Nanobody variants against a PIN domain protein

The target is a PIN domain-containing protein from the Patescibacteria group.

Target sequence: MRIFVDSDVVVSSFLSQLGAAHFLLSITSIQIFISSLSKKGLETVIKRLGIGSDMLTTLIKNNLEVAILSESLSEIKESFKQYVLDENDAHILAGAKAAKANFLITYNVKDFKIEKIKQDLGILALTPGNFLQYLRSIE

Starting nanobody sequence: QLQLVESGGGLVQAGGSMRLSCAASGSISNYISGWHRQAPGKQRELVAAIYTGSTNYDDSVKGRFTISRDNTKNTVYLQMNSLKVEDTAVYYCARRVVTGAPSKEYWGQGTQVTVSS

Predicted starting complex, target first:
């Protein structure tokens, strides 16, 4: 099982050690991905929030895989803007596709055109809590 | 497009207090909200940031300034206590999307804070 996590999930995991995001990112039986573009954005975000850069480095080393996006931002927007309400979120779908993810995990599910993503890409968009509920339902 | 409007600036005596407000035209829940300041001839610098319940402060303002937000009013506040002449600057509110790539930043027009001795 392969999942792609949005940057809001990663940040939430640093801010709350008792929350769904933190627990989800600790699961070792699934492959958990971010993209190279998400990694760059996270480095800026955690610095702004005073979160130690070693927390991100450690999380990536131990728990995540990085899907490399080599296309330009313009190319990514052109190819994936149809899946999102704001074209600046298009890279999230590019990352999920590059990771061959079965699931996209985000707190902002409403920012995505969920039915089109499922139909065209075979990817299910869920919140961390709803994904954990799904995992419990299949043992 | 997100628009930000600062208010609450002005002239204040050293040791005094002032509260800045930053009203957003839309929801702020998925943004890092922050205050930056720029003194004459200086570069713009981060003063404070907030995301959800987490805050971060520049060392020069810790214990004196408090950032807070009200999501129902789409407004972020900066409470400034024990003001010093060195706090004189134009204060800008900013919003940064957590999930965008590159991260989009939105800026207000700025409000002047002048601290007199």
């Amino acid at each position: 099982m392969r999942i792609f996590v949005d940057s809001d999930v990663v940040v939430s995991s640093f801010l709350s050690q008792l929350g769904a995001a933190h627990f989800l990112l600790s699961i070792t039986s699934i492959q958990i991905f971010i993209s190279s573009l998400s990694k760059k954005g996270l480095e800026t975000v955690i610095k702004r929030l005073g979160i130690g850069s070693d927390m991100l480095t450690t999380l990536i080393k131990n728990n995540l895989e990085v899907a490399i996006l080599s296309e330009s931002l313009s190319e990514i927007k052109e190819s994936f803007k149809q899946y999102v309400l704001d074209e600046n979120d298009a890279h999230i779908l590019a990352g999920a596709k590059a990771a061959k993810a079965n699931f996209l995990i985000t707190y902002n599910v409403k920012d995505f055109k969920i039915e089109k993503i499922k139909q065209d890409l075979g990817i299910l968009a869920l919140t961390p809590g709803n994904f954990l509920q799904y995992l419990r339902s299949i043992e | 497009q997100l628009q930000l409007v600062e208010s609450g600036g002005g002239l204040v005596q050293a040791g005094g207090s002032m509260r800045l407000s930053c009203a957003a035209s839309g929801s702020i829940s998925n943004y890092i909200s922050g205050w930056h300041r720029q003194a004459p001839g200086k570069q713009r610098e981060l003063v404070a940031a907030i995301y959800t319940g987490s805050t971060n402060y520049d060392d020069s303002v810790k214990g004196r300034f408090t950032i807070s937000r009200d999501n129902t009013k789409n407004t972020v506040y900066l409470q400034m206590n024990s003001l010093k002449v060195e706090d004189t600057a134009v204060y800008y509110c900013a919003r940064r999307v957590v999930t965008g790539a590159p991260s989009k930043e939105y800026w207000g027009q700025g409000t002047q804070v002048t601290v007199s001795s």

All structures and outcomes here are computed predictions, not measurements, and real binding may differ.

1. What happens when the binder has leucine in place of Ala49 (CDR2, numbering each chain sequentially) and isoleucine in place of Gly100 (CDR3)? Ala49 only grazes the target's Arg48, and Gly100 its Asn88 and His91. Result: The candidate ranks far worse than the start, which remains the parent sequence. No reliable binding position emerges, so contacts cannot explain the loss.

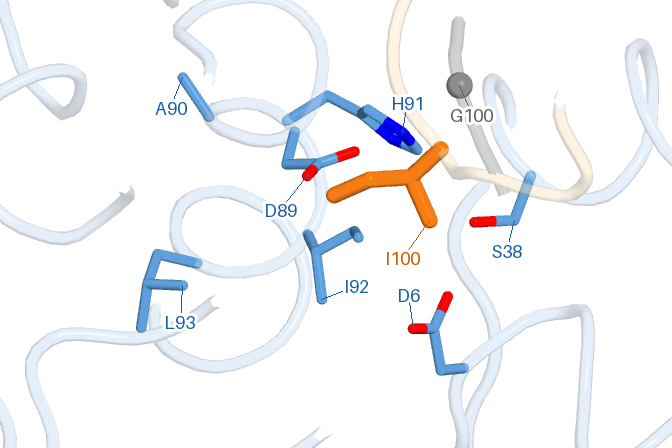
Isoleucine (orange) in place of Gly100 (gray), overlaid on the earlier pose, with target residues including Asp89 and His91 in blue. Each close-up shows one of several predicted models, with close polar atoms joined by dashes; only those that persist from model to model count as bonds in the text.

2. How does the binder fare with histidine in place of Asn30 (CDR1) and glutamate in place of Asn56 (CDR2)? Asn30 hydrogen-bonds to target Asn108, while Asn56 bonds to the backbone of target Arg48 and touches Leu49 beside it. Result: The pair is predicted to be very harmful. The nanobody cannot be placed with confidence, and neither swap can be singled out.

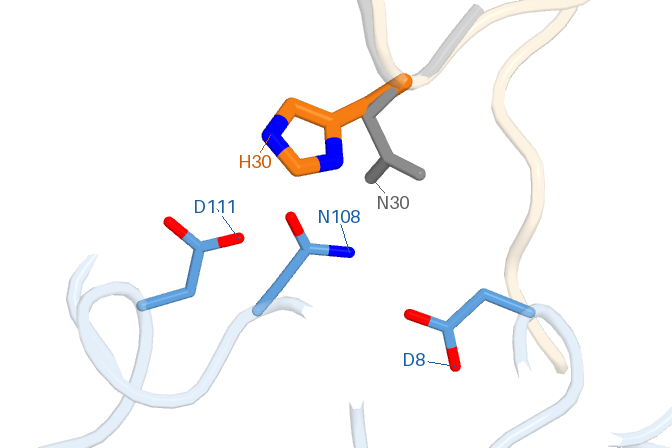
Histidine in place of Asn30, overlaid on the earlier pose near target Asp8, Asn108 and Asp111.

3. What about aspartate in place of both Asn30 and Ser54 (CDR2)? The first bonds to target Asn108, and the second rests on target Leu15. Result: A large predicted loss, with no dependable pose. Negative charge may be unwelcome near target Asp8 and Asp111, or against the nonpolar leucine.

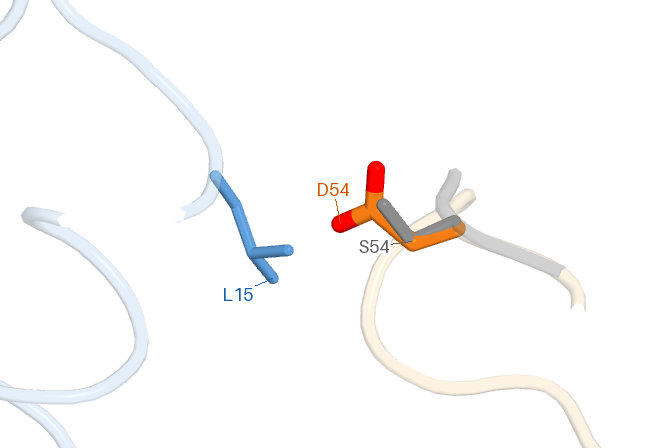
Aspartate in place of Ser54, overlaid on the earlier pose beside target Leu15.

4. What follows from asparagine in place of Ser54 and tyrosine in place of Gly100? Ser54 touches target Leu15, and Gly100 brushes target Asn88 and His91. Result: This candidate ranks better and becomes the parent sequence. Asn54 keeps the leucine contact, while Tyr100 hydrogen-bonds to target Asp86 and lies against Asn88 and Asp89. Binder Ala101 gains a backbone-to-backbone bond with target Asn88, though Val98 leaves target Asp8. The added CDR3 contacts may explain the gain, but neither swap is tested alone.

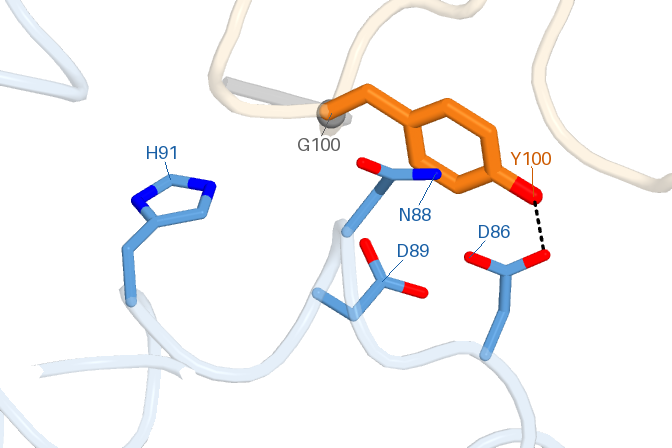
Tyrosine in place of Gly100, with target Asp86, Asn88, Asp89 and His91.

5. What is the effect of histidine in place of Asn30 and tyrosine in place of Val98 (CDR3)? The old residues touch target Asn108 and Ser7, respectively. Result: The swaps are predicted to be strongly deleterious. His30 hydrogen-bonds to target Asp6, Asp89 and Asp111, and Tyr98 reaches target Gly41 and Val45. However, the pose shifts, taking binder Tyr51 off target Leu15 and Thr99 off target Asp6 and Asp8. The new bonds apparently do not repay that disruption.

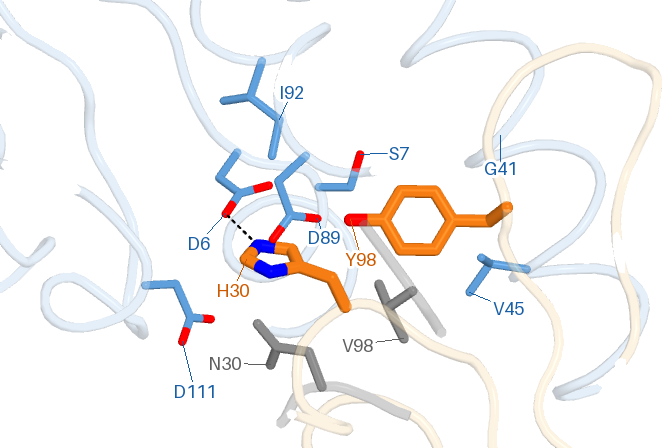
Histidine in place of Asn30 and tyrosine in place of Val98, with target Asp6, Ser7, Gly41, Asp89 and Asp111.

6. How do leucine in place of Val98 and glycine in place of Ala101 affect CDR3? Val98 meets target Ser7, while Ala101 rests on target His91 and bonds to the backbone of Asn88. Result: The candidate ranks much worse, and its placement is uncertain. Leucine may fit poorly, or glycine may make the loop too flexible.

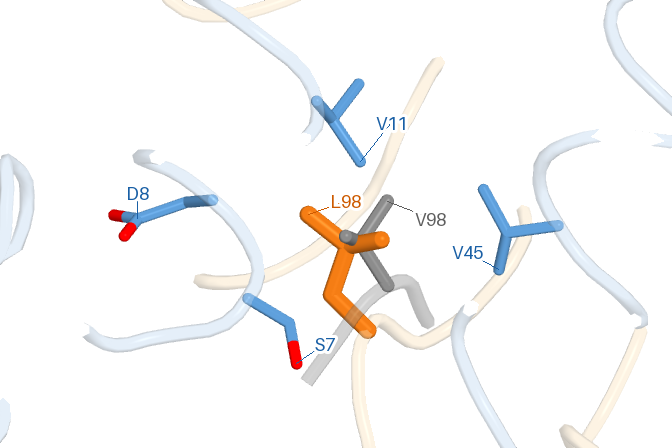
Leucine in place of Val98, with target Ser7, Asp8, Val11 and Val45.

7. What if the binder carries histidine in place of Tyr51 (CDR2) and leucine in place of Tyr100? Tyr51 covers target Val11, Leu15 and Leu49, while Tyr100 engages target Asp86, Asn88 and Asp89. Result: The predicted loss is large, leaving no trustworthy pose. Plausibly, histidine is too small and polar for the first patch, or leucine too greasy for the second.

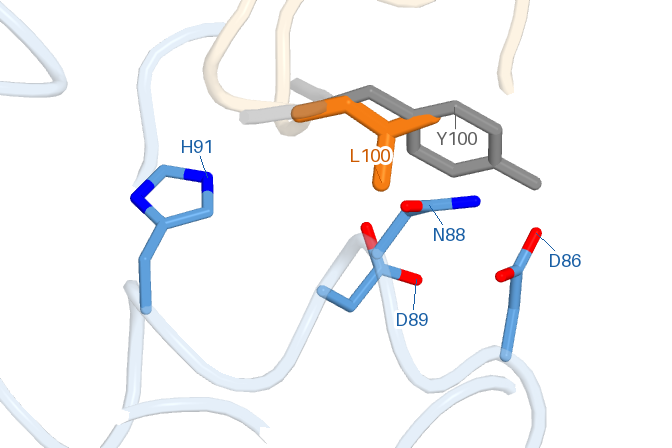
Leucine in place of Tyr100, with target Asp86, Asn88, Asp89 and His91.

8. What comes of leucine in place of Tyr51, valine in place of Asn54 and leucine in place of Ala101? Tyr51 contacts target Val11, Leu15 and Leu49, Asn54 shares Leu15, and Ala101 meets target Asn88 and His91. Result: Together they are predicted to be very harmful. Val54 adds target Ser16 and Leu101 adds target Leu37 and Leu73, but Leu51 reaches only target Ser12. Uncovering the nonpolar patch probably outweighs the additions.

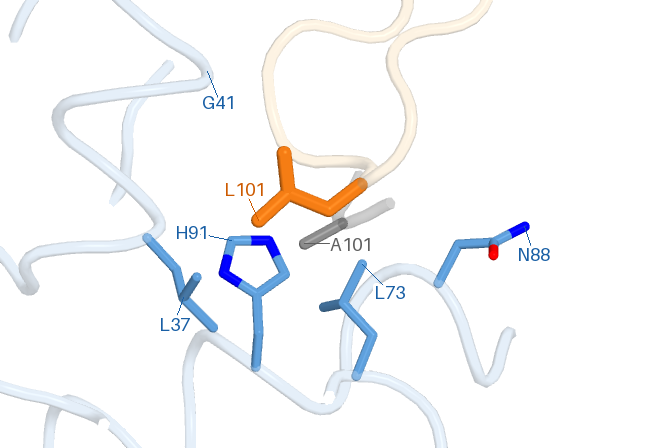
Leucine in place of Ala101, with target Leu37, Leu73, Asn88 and His91.

9. Where does a candidate land with isoleucine in place of Ala101 and glutamate in place of Pro102 (CDR3)? Ala101 engages target Asn88 and His91, and Pro102 leans on target Leu73. Result: It ranks worse. Ile101 touches target Leu37 and His91 but lacks the backbone bond to Asn88, while Glu102 stays on Leu73. The missing bond, or a flexible charged residue where a rigid proline sat, may be responsible.

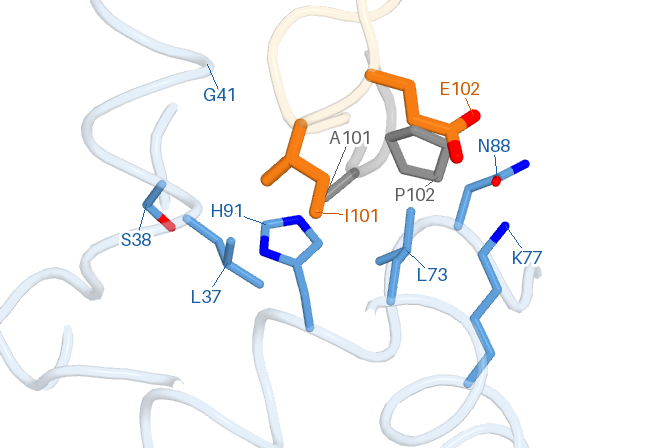
Isoleucine in place of Ala101 and glutamate in place of Pro102, with target Leu37, Leu73, Asn88 and His91.

10. What about tryptophan in place of Ile32 (CDR1), leucine in place of Asn56 and glutamine in place of Tyr100? Ile32 touches target Val45 and Leu49, Asn56 target Arg48 and Leu49, and Tyr100 target Asp86, Asn88 and Asp89. Result: A predicted loss. Trp32 and Leu56 both touch target Leu49, and Gln100 hydrogen-bonds to both aspartates. Yet binder Tyr51 loses target Val11, Leu15 and Leu49, perhaps crowded out by its new neighbours.

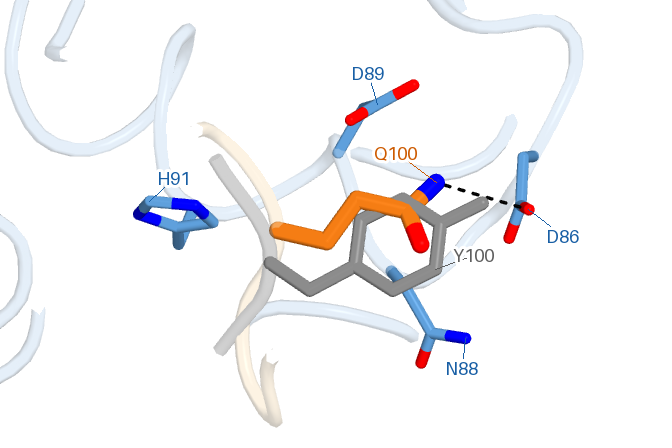
Glutamine in place of Tyr100, with target Asp86, Asn88, Asp89 and His91.

11. How does the binder respond to isoleucine in place of Tyr51 and glutamine in place of Ala101? The tyrosine spans target Val11, Leu15 and Leu49, and the alanine sits at target Asn88 and His91. Result: This combination is predicted to be highly deleterious. No convincing complex is modelled, though the outcome fits a preference for a large aromatic ring at binder position 51.

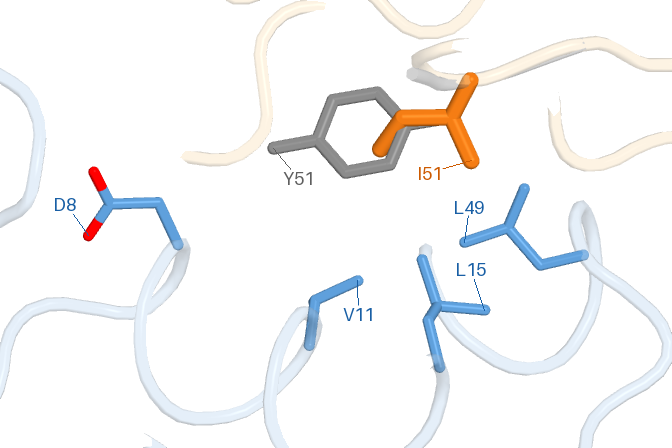
Isoleucine in place of Tyr51, overlaid on the earlier pose among target Asp8, Val11, Leu15 and Leu49.

12. What happens with phenylalanine in place of Ile32 and asparagine in place of Tyr100? Ile32 lies against target Val45 and Leu49, and Tyr100 against target Asp86, Asn88 and Asp89. Result: The candidate ranks far worse. Phe32 contacts target Val11, Leu15 and Leu49, and Asn100 hydrogen-bonds to both aspartates. These reasonable-looking contacts do not explain the drop.

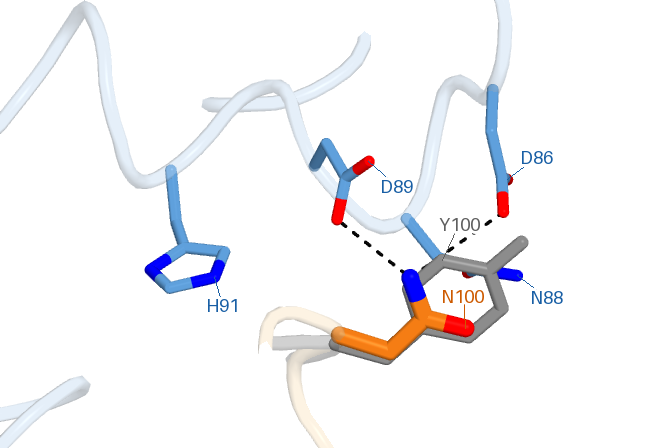
Asparagine in place of Tyr100, with target Asp86, Asn88, Asp89 and His91.

13. What follows from arginine in place of Asn56, isoleucine in place of Arg96 (CDR3) and serine in place of Tyr100? Asn56 meets target Arg48 and Leu49, Arg96 touches target Thr44 close to the likewise positive Arg48, and Tyr100 bonds to target Asp86. Result: A predicted gain, and all three swaps enter the parent sequence. Arg56 hydrogen-bonds to the backbone of target Leu49 and Gly50, Ile96 rests against target Arg48, and Ser100 makes little contact. Relief of charge repulsion and the new backbone bonds may together outweigh the lost tyrosine contacts.

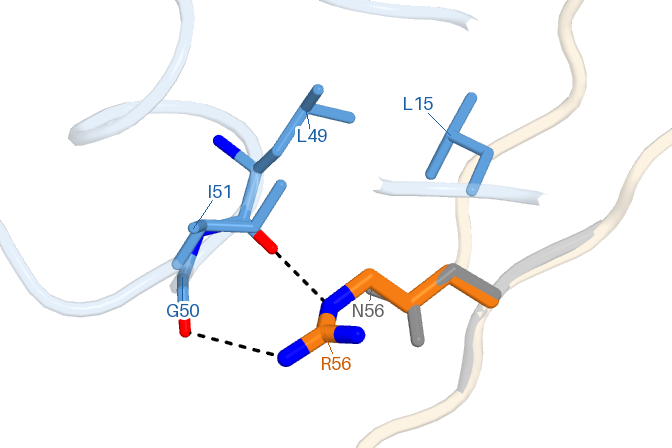
Arginine in place of Asn56, with the old binder overlaid on the new pose, near target Leu15, Leu49, Gly50 and Ile51.

14. What is the effect of leucine in place of Ile32 and glycine in place of Ser100? Ile32 now touches target Leu49, while Ser100 skims target Asn88, Asp89 and His91. Result: The pair is predicted to be beneficial and is carried forward. Both positions keep the same contacts. Nearby, binder Asn30 trades hydrogen bonds with target Asp8 and Asn108 for one with Asp111, which binder Ser29 releases. The contacts offer no clear reason for the gain.

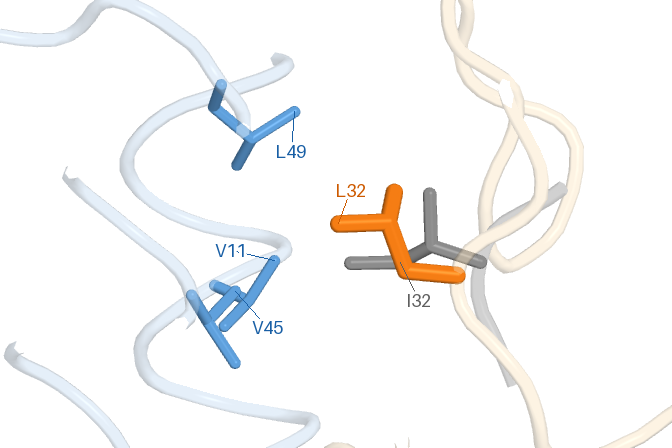
Leucine in place of Ile32, with target Val11, Val45 and Leu49.

15. How do valine in place of Ile96 and proline in place of Ala101 fare? Ile96 touches target Arg48, and Ala101 touches target His91 while bonding to the backbone of Asn88. Result: They are predicted to be harmful. Val96 keeps Arg48 and adds target Val45, whereas Pro101 touches Asn88 without the bond and loses His91. Proline has no backbone hydrogen to donate, which may account for the loss.

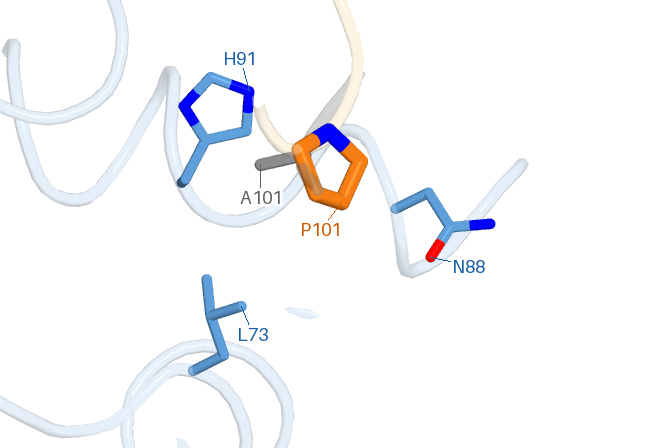
Proline in place of Ala101, with target Leu73, Asn88 and His91.

16. What if the binder has asparagine in place of Thr52 (CDR2) and serine in place of Ile96? Thr52 hydrogen-bonds to target Ser12, and Ile96 lies along target Arg48. Result: The change is predicted to be neutral, and the parent sequence stays. Both new residues make only glancing contact, so the old interactions seem dispensable. This suggests that losing the positive charge at position 96 matters more than gaining isoleucine.

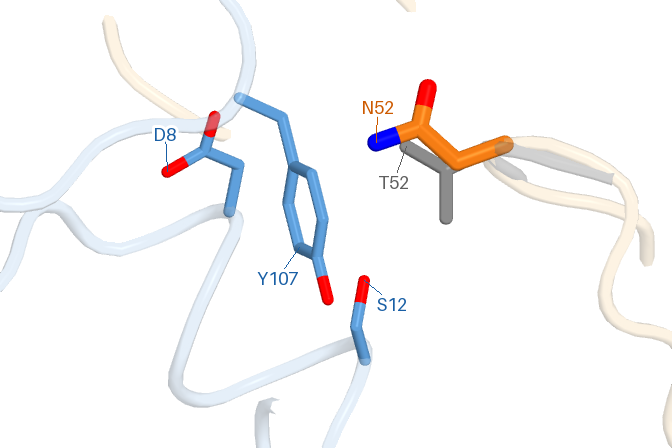
Asparagine in place of Thr52, with target Asp8, Ser12 and Tyr107.

17. What comes of phenylalanine in place of both Leu32 and Tyr51, with leucine in place of Val98? Leu32 touches target Leu49, Tyr51 target Asp8, Val11 and Leu15, and Val98 target Ser7 and Val11. Result: The candidate ranks worse. Phe32 adds target Arg48, but Phe51 loses Val11 and Leu98 exchanges Ser7 for Asp8. Even conservative swaps may disturb the fit here.

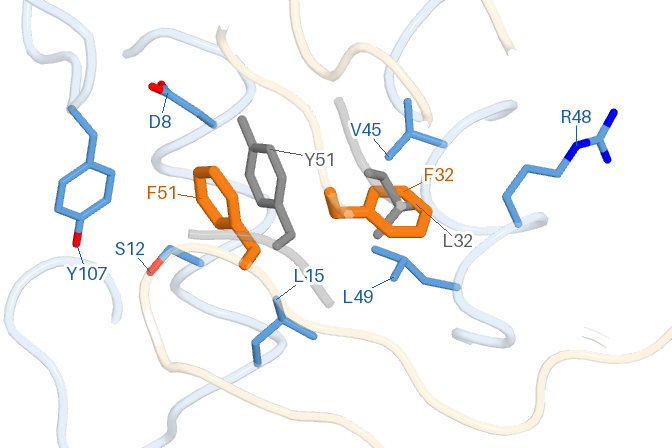
Phenylalanine in place of Tyr51 and Leu32, with target Asp8, Leu15, Arg48 and Leu49.

18. What about leucine in place of Asn54 and tryptophan in place of both Ile96 and Pro102? The old residues touch target Leu15, Arg48 and Leu73, respectively. Result: A large predicted loss. Those contacts persist, and Leu54 adds target Ser12 and Ser16. However, binder Tyr51 leaves target Val11, and the hydrogen bonds to target Ser12 and Asn88 disappear. The extra bulk probably unseats neighbouring residues.

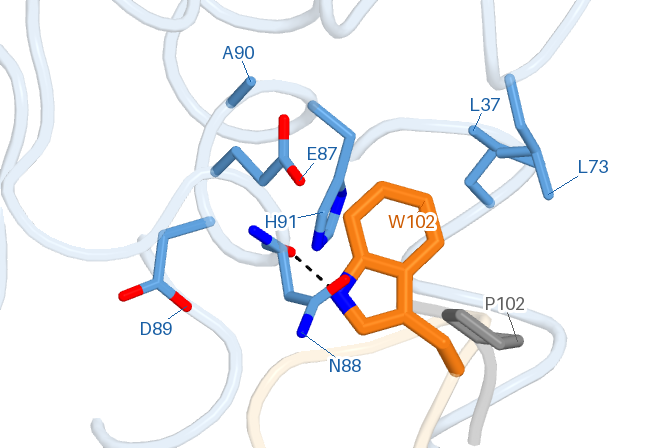
Tryptophan in place of Pro102, with target Leu37, Leu73, Asn88 and His91.

The best design overall is candidate 14, which ranks far better than the start and has a confidently predicted interface. It carries Leu32, Asn54, Arg56 and Ile96, with position 100 back at glycine.

Final sequence: QLQLVESGGGLVQAGGSMRLSCAASGSISNYLSGWHRQAPGKQRELVAAIYTGNTRYDDSVKGRFTISRDNTKNTVYLQMNSLKVEDTAVYYCARIVVTGAPSKEYWGQGTQVTVSS

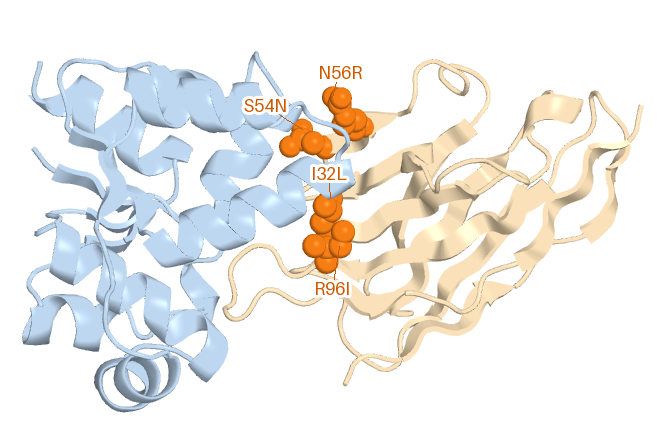
The final complex, with the target pale blue, the binder pale orange and side chains that differ from the start as orange spheres.

The predictions favor a binder that covers the target's nonpolar Val11, Leu15 and Leu49. Binder Tyr51 appears central, since every candidate replacing it ranks lower, though always alongside other swaps. Around it, the favored residues are an aliphatic leucine at 32, asparagine at 54, and an arginine at 56 that can lie along the patch and bond to the target backbone. Near target Arg48, they favor an uncharged residue of modest size at binder position 96, with binder Glu105 supplying a salt bridge.

Elsewhere in CDR3, the predictions favor compact residues: Val98 against target Ser7 and Val11, Thr99 and Ala101 bonding through their backbones to target His91 and Asn88, and Pro102 on target Leu73. Position 100 needs no side chain, although tyrosine and serine also appear in improved candidates. In CDR1, neutral Asn30 suits the target's nearby aspartates.

The predictions argue against aromatic rings at binder position 32, larger residues at 98, replacing Ala101 or Pro102, and acidic residues at 30, 54 or 56, all inferred from combined swaps. Added contacts tend not to help predicted binding when they displace Tyr51 or break the backbone bond to target Asn88.